The target is a bacterial acyl carrier protein, and the binder is a nanobody; residues are numbered sequentially along each chain shown.

Target: MTNLTRDDVLQTVRRLIVEVVGDDLDMTGPIELATSFGRDLELESIEFVALAEKLQQHYGDAVDFTAWLADKDLDEIIALTVGDLVEYIAACRS

Starting design: QVQLVESGGGVVQAGGSLRLSCAASGSLSDSLILAWYRQAPGNVRRLVAAIEILLRSINYEDSVRGRFTISRDNAENTVSLQMNSLKPEDTAIYYCNVFYVNRGPRRLEESWGQGTQVTVSS

Backbone model:
Amino acid sequence: MTNLTRDDVLQTVRRLIVEVVGDDLDMTGPIELATSFGRDLELESIEFVALAEKLQQHYGDAVDFTAWLADKDLDEIIALTVGDLVEYIAACRS
Amino acid sequence: QVQLVESGGGVVQAGGSLRLSCAASGSLSDSLILAWYRQAPGNVRRLVAAIEILLRSINYEDSVRGRFTISRDNAENTVSLQMNSLKPEDTAIYYCNVFYVNRGPRRLEESWGQGTQVTVSS
């Protein structure tokens, strides 16, 4: 898996996070691989689901976010980072 | 799919209390959101209180904060809403809502109850 592939995925994830969160995100710092969805972005569960749906639509059948989440316990879901998501998508595309 | 049944609604005087209960047909341990919504006549359904697993937090609509308490009991598969200091503007149909991981088909699913009427008279 190349850095360019991960960079493309990260850029897409960043764009879709902005679409979901809107104005509140403009008042936060940069979104990086270490950024936590819960702790740093403070996404409500419905916002996280909306992000997953947008990503599912973007990547189509190459990914299955509901299955990916269903394989995790709740503590793992709470601790998810942007990097975890980028890695999952990049792995599915390879 | 989890089925939800609300109970505990009724007519109460302003300043009174009610406890709503929502019984689930299955385990609530895989829930991402456990919530109560309400819909007053002529209005859209609005969030009242939610247990948010992802944020490890409990959120309340500003108008009910300090008066209402949401709780869950995983052993009994119930979510409850204790409503104190009730006001006429709390009059609405109250709906139980769960957003959860369904590990059988490996999908995220949402269930709603049919609602219970709460009427607060002055």

Every structure and every binding effect described here is computed, and none has been measured.

The first candidate carries the substitution R103K, in the CDR3 loop of the binder. In the starting design, which serves as the current lead, the side chain of R103 hydrogen-bonds to the target's backbone at A70 and K72, where a helix gives way to a loop. Introduce K103 and what you get is a predicted decline in binding. The model does not settle on a pose for this variant, so the new contacts of K103 cannot be read. Lysine keeps the positive charge but has fewer hydrogen-bonding groups than arginine, and it may be unable to serve both backbone positions at once. The starting design stays in the lead.

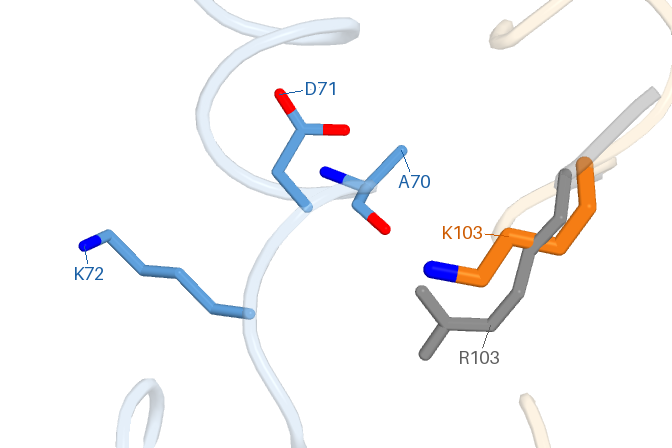
Close-up of R103K laid onto the earlier design's pose, with the old side chain in gray, the new one in orange and target residues A70, D71 and K72 in blue. Each close-up shows one of several predicted models, with close polar atoms joined by dashes; the text follows the consensus of the predictions, so the two can differ.

The next candidate makes two substitutions in CDR2, E52D/L55S. In the current lead, E52 packs against the target's E44 and S45 and hydrogen-bonds to S45 twice over, to its side chain and to its backbone. L55 packs against G38, E42, L43 and E44, a patch made of a loop and the helix end beside it. Binding of the target by this binder after E52D/L55S is predicted to remain comparable. D52 keeps both hydrogen bonds to S45, though its negative charge now lies close to that of E44. S55 retains only E44, while the neighboring L54 picks up G38. A likely reading is that aspartate, with the same acidic group on a shorter side chain, can stand in for glutamate; the pair does not show what S55 costs by itself. The lead does not change.

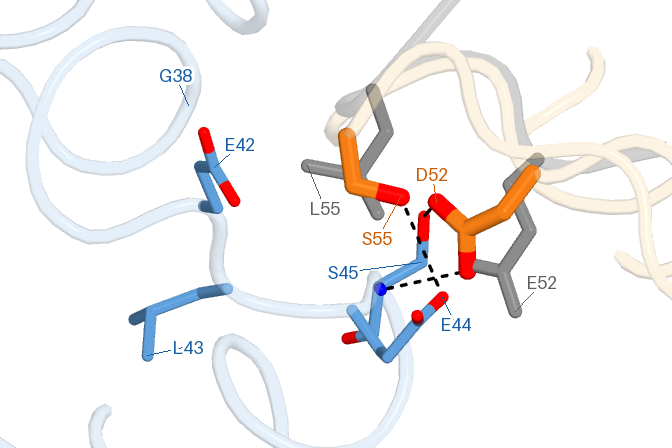
Close-up of E52D/L55S, with target residues G38, E42, L43, E44 and S45.

R106I is the substitution in the following candidate. R106 sits in CDR3 of the current lead, packing against A67 and A70 on a target helix and forming a salt bridge with the target's D71. Relative to the current lead, R106I seems to disfavor complex formation with the target, according to the prediction. No dependable placement emerges for I106. Isoleucine carries no charge, so the salt bridge to D71 must be gone, but how much of the loss comes from that is uncertain. The starting design remains the lead.

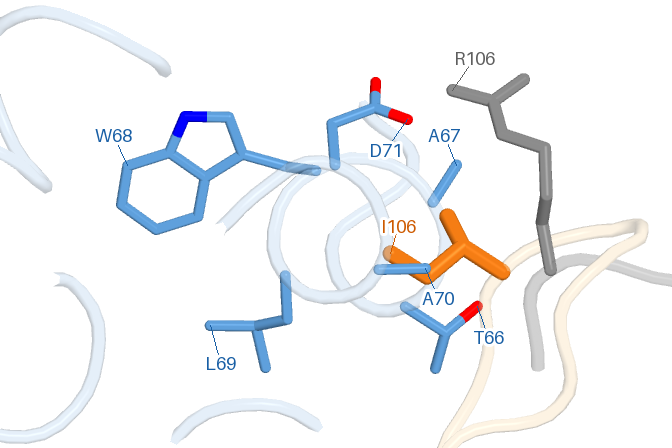
Close-up of R106I laid onto the earlier design's pose, with target residues T66, A67, W68, L69, A70 and D71.

Another double candidate, E52D/R106P, joins a CDR2 substitution to one in CDR3. As before, E52 in the current lead holds S45 by two hydrogen bonds and packs against E44 and S45, while R106 packs on A67 and A70 and pairs with D71. Engagement of the target by the E52D/R106P variant is predicted to wane. The modelled complex is too uncertain to give reliable contacts for either D52 or P106. Proline, like isoleucine, cannot form the salt bridge to D71, which may contribute, but this candidate alone cannot divide the effect between its two substitutions. The lead is unchanged.

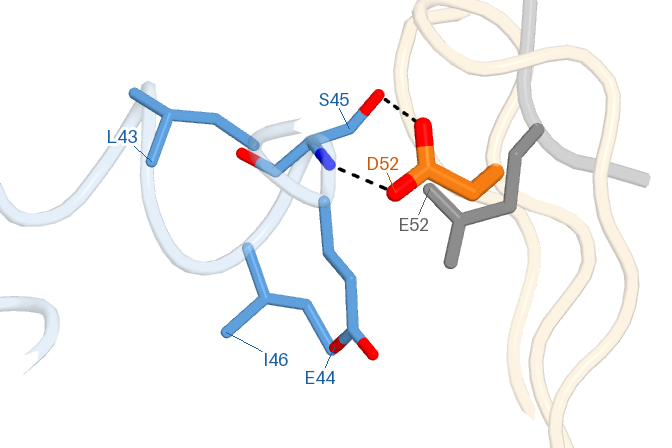
Close-up of E52D from the E52D/R106P candidate, with target residues L43, E44, S45 and I46.

The next candidate is V101L/L108F, with both substitutions in CDR3. In the current lead V101 packs against the target's A70 and L108 against its T66, each a single contact on the same target helix. Flag on V101L/L108F: possible affinity gain, and a large one by prediction. L101 still packs on A70, whereas F108 now reaches V49, T66 and L69, touching two target helices. R106 adds a side-chain hydrogen bond to the backbone of A67, and L55 gives up its contact with G38. The larger nonpolar side chains probably cover more of this greasy surface, though the two substitutions come together and neither can claim the gain. The design with L101 and F108 becomes the current lead.

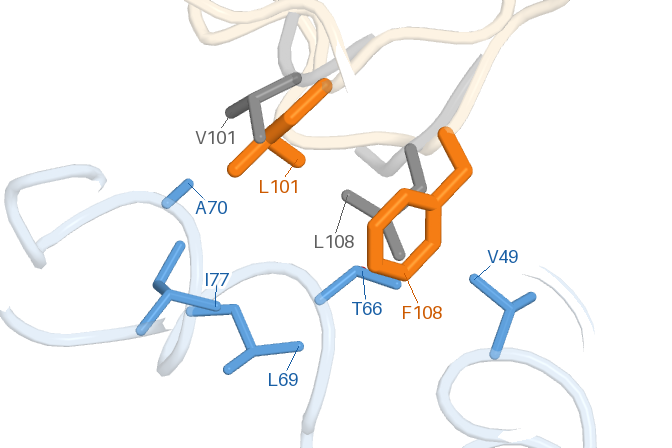
Close-up of V101L/L108F, with target residues V49, T66, L69, A70 and I77.

E52K returns to CDR2. In the new lead, E52 still packs against the target's E44 and S45 and hydrogen-bonds to both the side chain and the backbone of S45. For this binder, E52K is predicted to hinder binding, and strongly. The model offers no trustworthy contacts for K52. Opposite charges might have been expected to draw lysine toward E44, so charge attraction alone is a poor guide here; the more likely problem is losing the acidic group that holds S45. The lead with L101 and F108 stays in place.

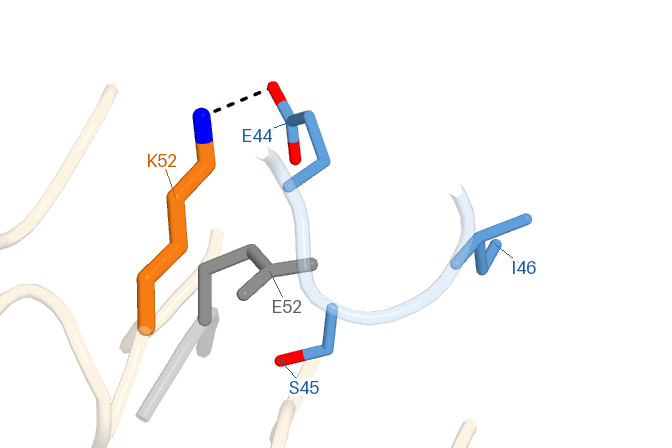
Close-up of E52K, with target residues E44, S45 and I46.

The same position is changed again in E52L. The residue being replaced is the same glutamate, with its packing on E44 and S45 and its two hydrogen bonds to S45. Introduce L52 and what you get is a large predicted decline in binding. Once more the pose is too unsettled to say what the new side chain touches. Leucine is about as large as glutamate but its side chain cannot hydrogen-bond, which supports the idea that S45 needs a polar partner. The current lead is retained.

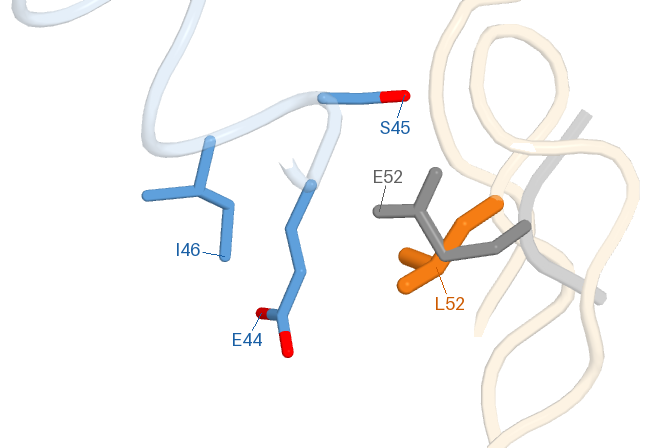
Close-up of E52L, with target residues E44, S45 and I46.

S31W changes a CDR1 residue at the edge of the interface. In the current lead S31 makes only marginal contact with the target's L74. Binding of the target by this binder after S31W is predicted to deteriorate sharply. W31 makes no more of L74 than serine did, and the neighboring L32 loses a hydrogen bond from its backbone to S45. The bulk of tryptophan may disturb the loop around it, but the contacts listed do not fully account for so large a drop. The lead stays as it was.

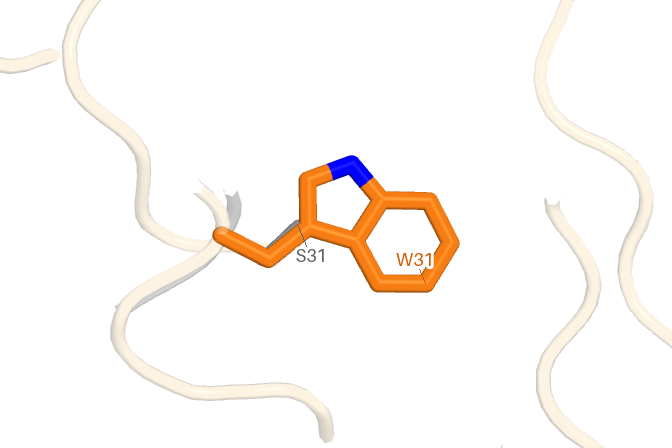
Close-up of S31W, where no target residue is close enough to be drawn.

The next candidate has R106P as its only substitution. In the current lead R106 is busy: its backbone hydrogen-bonds to T66, its side chain hydrogen-bonds to the backbone of A67, and it packs on A67 and A70 while pairing with D71. Relative to the current lead, R106P seems to favor complex formation with the target, again as a prediction. P106 gives up the salt bridge and the side-chain hydrogen bond, keeps the backbone hydrogen bond to T66, and packs on T66, A67 and A70. L101 gains L69 as F108 lets it go. Proline's compact, nonpolar ring may suit the small alanines here. Being nonpolar cannot be the whole story, since I106 fares poorly in the starting design, as does P106 when paired there with D52; the surrounding residues seem to matter. The design with P106 becomes the current lead.

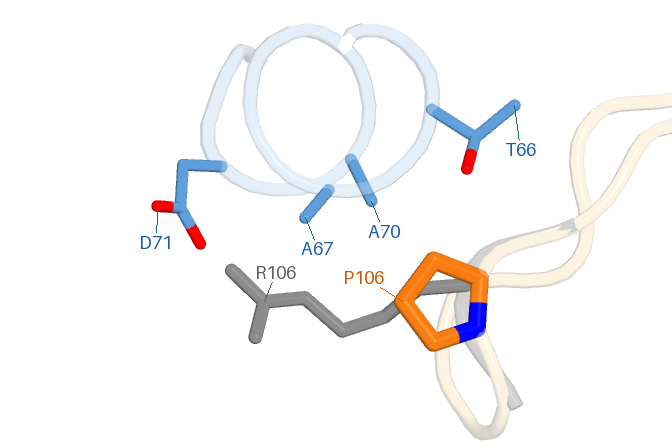
Close-up of R106P, with target residues T66, A67, A70 and D71.

L55M exchanges one nonpolar CDR2 side chain for another. L55 in the current lead packs against the target's G38, E42, L43 and E44. Engagement of the target by the L55M variant is predicted to wane. M55 still packs on E42, L43 and E44, but the contact with G38 is missing. Methionine is longer and more flexible than leucine, so it may settle less firmly in this patch, though the change in contacts is small. The lead with P106 remains.

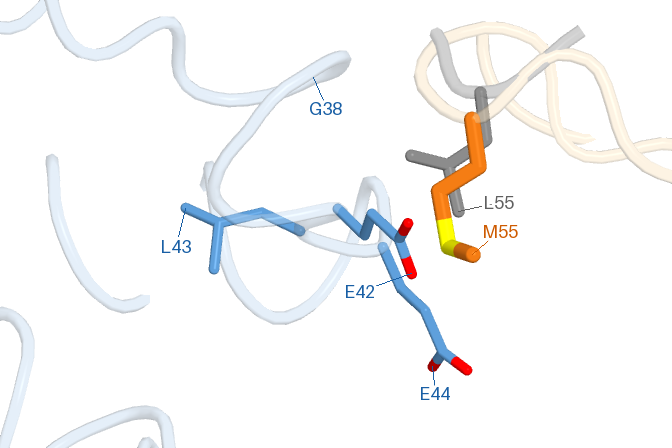
Close-up of L55M, with target residues G38, E42, L43 and E44.

L32I/L54V alters one leucine in CDR1 and one in CDR2. In the current lead L32 makes slight contact with S45 and L74, while L54 packs against S45, F48 and I78 on the target's helices. Flag on L32I/L54V: possible affinity loss, predicted to be large. Neither I32 nor V54 can be placed with any assurance. Both new side chains are branched close to the backbone, unlike leucine, and may fill the space differently; which of the two does the harm is not resolved. The current lead holds.

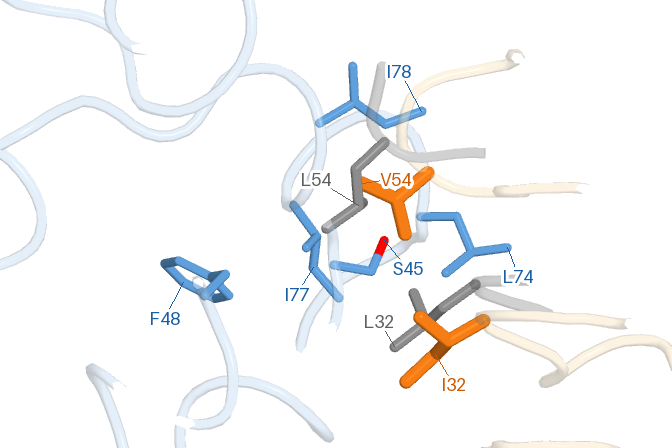
Close-up of L32I/L54V, with target residues S45, F48, L74, I77 and I78.

L32V/F108Y combines a CDR1 substitution with one in CDR3. L32 again only grazes S45 and L74 in the current lead, and F108 packs against V49 and T66. For this binder, L32V/F108Y is predicted to hinder binding to a large degree. The model gives no firm contacts for V32 or Y108. Tyrosine would bring a polar hydroxyl to a mostly nonpolar spot and valine is smaller than leucine, so either could be at fault. The lead does not move.

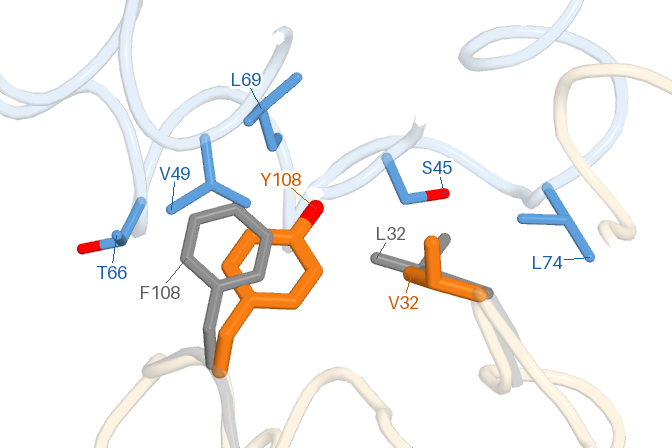
Close-up of L32V/F108Y laid onto the earlier design's pose, with target residues S45, V49, T66, L69 and L74.

L32V is then taken alone, with F108 left in place. The old residue is the same leucine, in slight contact with S45 and L74. Introduce V32 and what you get is a large predicted decline in binding. Here the contacts are readable, and they look no poorer at this position: V32 packs on S45 and its backbone hydrogen-bonds to it. Elsewhere, E52 comes close to the like charge of E44, and L69 passes from L101 to F108. The contacts do not explain the size of the loss; the smaller side chain may support the loop less well. Since V32 is costly alone, the preceding pair says little about Y108. The lead with P106 continues.

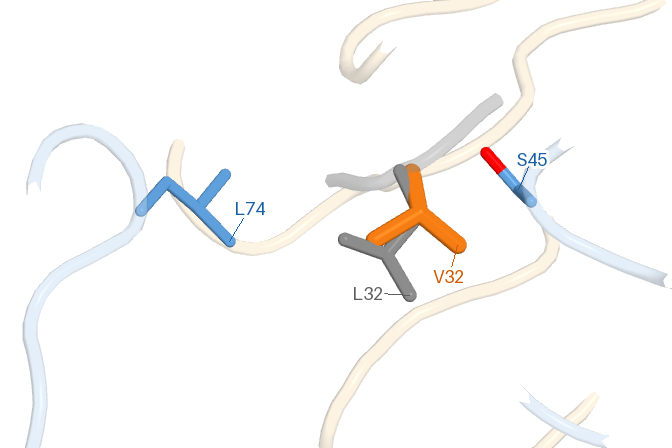
Close-up of L32V, with target residues S45 and L74.

R56S/F99Y pairs a CDR2 substitution with one in CDR3. In the current lead R56 lies at the margin, just reaching the target's I78, while F99 packs on S45, I46 and V49. Binding of the target by this binder after R56S/F99Y is predicted to remain comparable. S56 makes no lasting contact, and Y99 keeps I46 and V49 but not S45. Tyrosine retains the aromatic ring, which probably lets it do most of phenylalanine's work. The lead is not replaced.

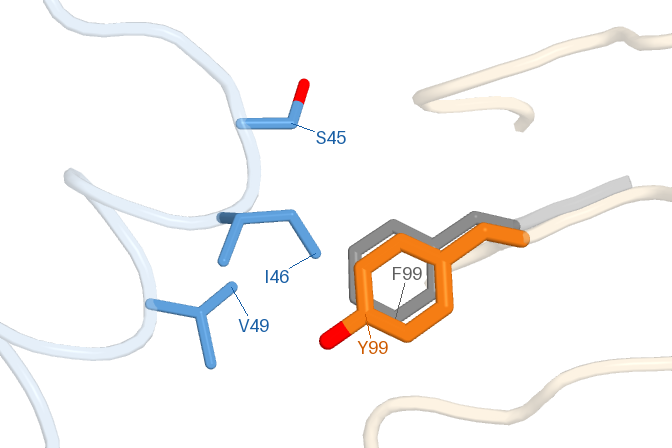
Close-up of F99Y from the R56S/F99Y candidate, with target residues S45, I46 and V49.

D30I goes into CDR1. D30 has no lasting contact with the target in the current lead. Relative to the current lead, D30I seems to favor complex formation with the target, in the model's estimate. I30 now packs against I77, on a target helix. Replacing a charged side chain with a nonpolar one probably turns an idle position into a hydrophobic contact. The design with I30 becomes the current lead.

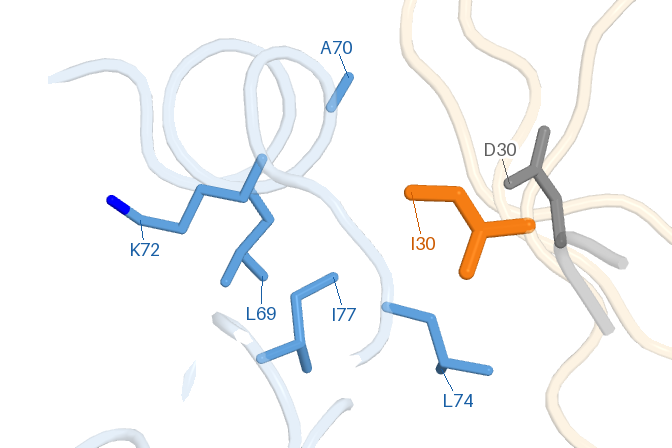
Close-up of D30I, with target residues L69, A70, K72, L74 and I77.

E52D now appears without a partner. In the current lead E52 has the contacts it has had throughout: packing on E44 and S45, and hydrogen bonds to the side chain and backbone of S45. Engagement of the target by the E52D variant is predicted to persist unchanged. D52 reproduces all of those contacts, while L54 gains F48 and L101 gains T66. This fits the view that the acidic group matters more than the length of the side chain carrying it. The lead with I30 is kept.

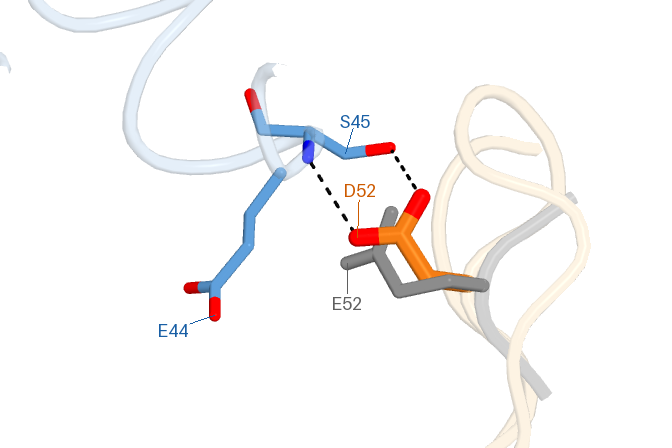
Close-up of E52D, with target residues E44 and S45.

L55S is likewise tried alone. In the current lead L55 packs against the target's E42, L43 and E44. Flag on L55S: possible affinity loss, by prediction. S55 keeps only E42, although L54 partly compensates by reaching G38 and F48. Serine is small and polar, and probably leaves much of the patch uncovered. Paired with D52 in the starting design, the same substitution makes no clear difference, so its cost may depend on the rest of the binder. The current lead stands.

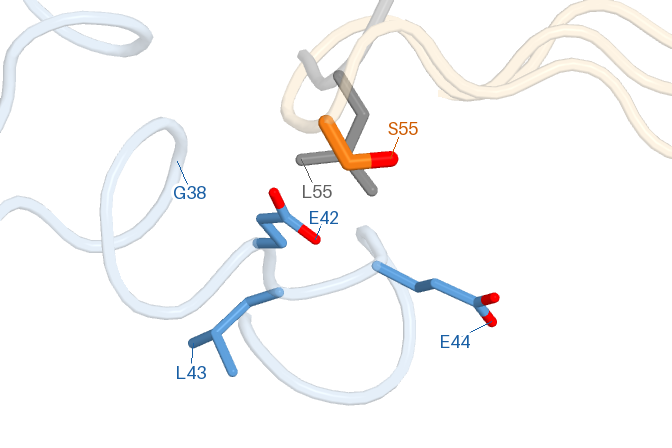
Close-up of L55S, with target residues G38, E42, L43 and E44.

L101D places an acid in the middle of the CDR3 contact. In the current lead L101 packs on the target's L69 and A70. For this binder, L101D is predicted to hinder binding severely. No reliable pose is found for D101. A charged side chain is poorly matched to the nonpolar surface of L69 and A70, which is the likeliest reason. The lead with I30 is not displaced.

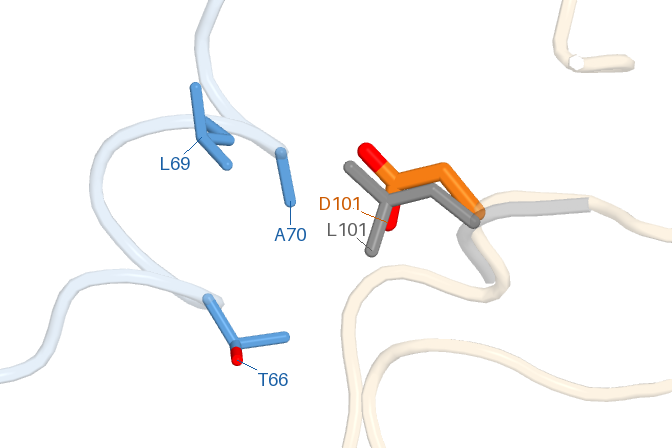
Close-up of L101D laid onto the earlier design's pose, with target residues T66, L69 and A70.

The best design overall is therefore the one completed by D30I. It differs from the starting design by D30I, V101L, R106P and L108F, and is predicted to bind far better.

Best design: QVQLVESGGGVVQAGGSLRLSCAASGSLSISLILAWYRQAPGNVRRLVAAIEILLRSINYEDSVRGRFTISRDNAENTVSLQMNSLKPEDTAIYYCNVFYLNRGPPRFEESWGQGTQVTVSS

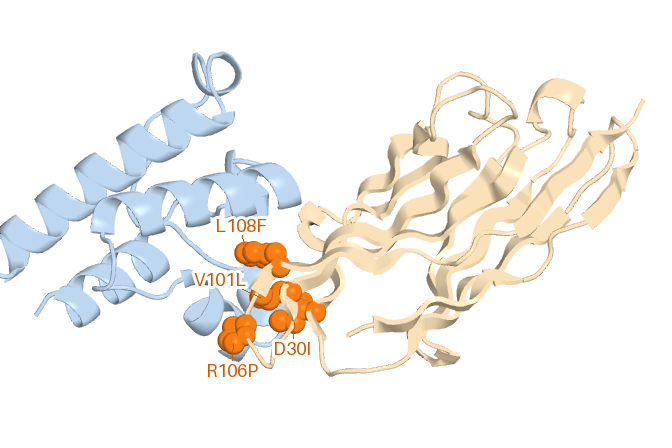
The whole complex, with the target in pale blue, the binder in pale orange and the side chains that differ from the starting design as orange spheres.

What this target wants, so far as the predictions show, is a mostly nonpolar binder surface with a few well-placed polar contacts. In CDR3, positions 101 and 108 face T66, L69, A70 and V49. The predictions favor leucine and phenylalanine there, though as a pair, so their shares are unknown. An acid at 101 is to be avoided; tyrosine at 108 is unresolved. Position 99 needs an aromatic ring against I46 and V49, and tyrosine seems tolerated alongside S56.

Position 106 depends on its setting. Proline is favored beside L101 and F108, packing on T66, A67 and A70, even though it gives up the salt bridge to D71. Position 103 favors arginine, whose side chain hydrogen-bonds to the target's backbone at K72; lysine is a poor replacement in the starting design.

In CDR2, position 52 calls for an acid to hold S45. Glutamate and aspartate look interchangeable, whereas lysine and leucine are strongly disfavored. Position 55 favors leucine over E42, L43 and E44, with methionine and, in the later design, serine both predicted to be weaker. L54 is best left alone, since its only replacement fails in company with I32.

In CDR1, a nonpolar residue at 30 is favored for reaching I77. Leucine at 32 should be kept despite its slight contact with the target, because valine there is costly for reasons the contacts do not reveal. Tryptophan at 31 is also best avoided. Such positions are a reminder that a residue can matter to binding without touching much of the target.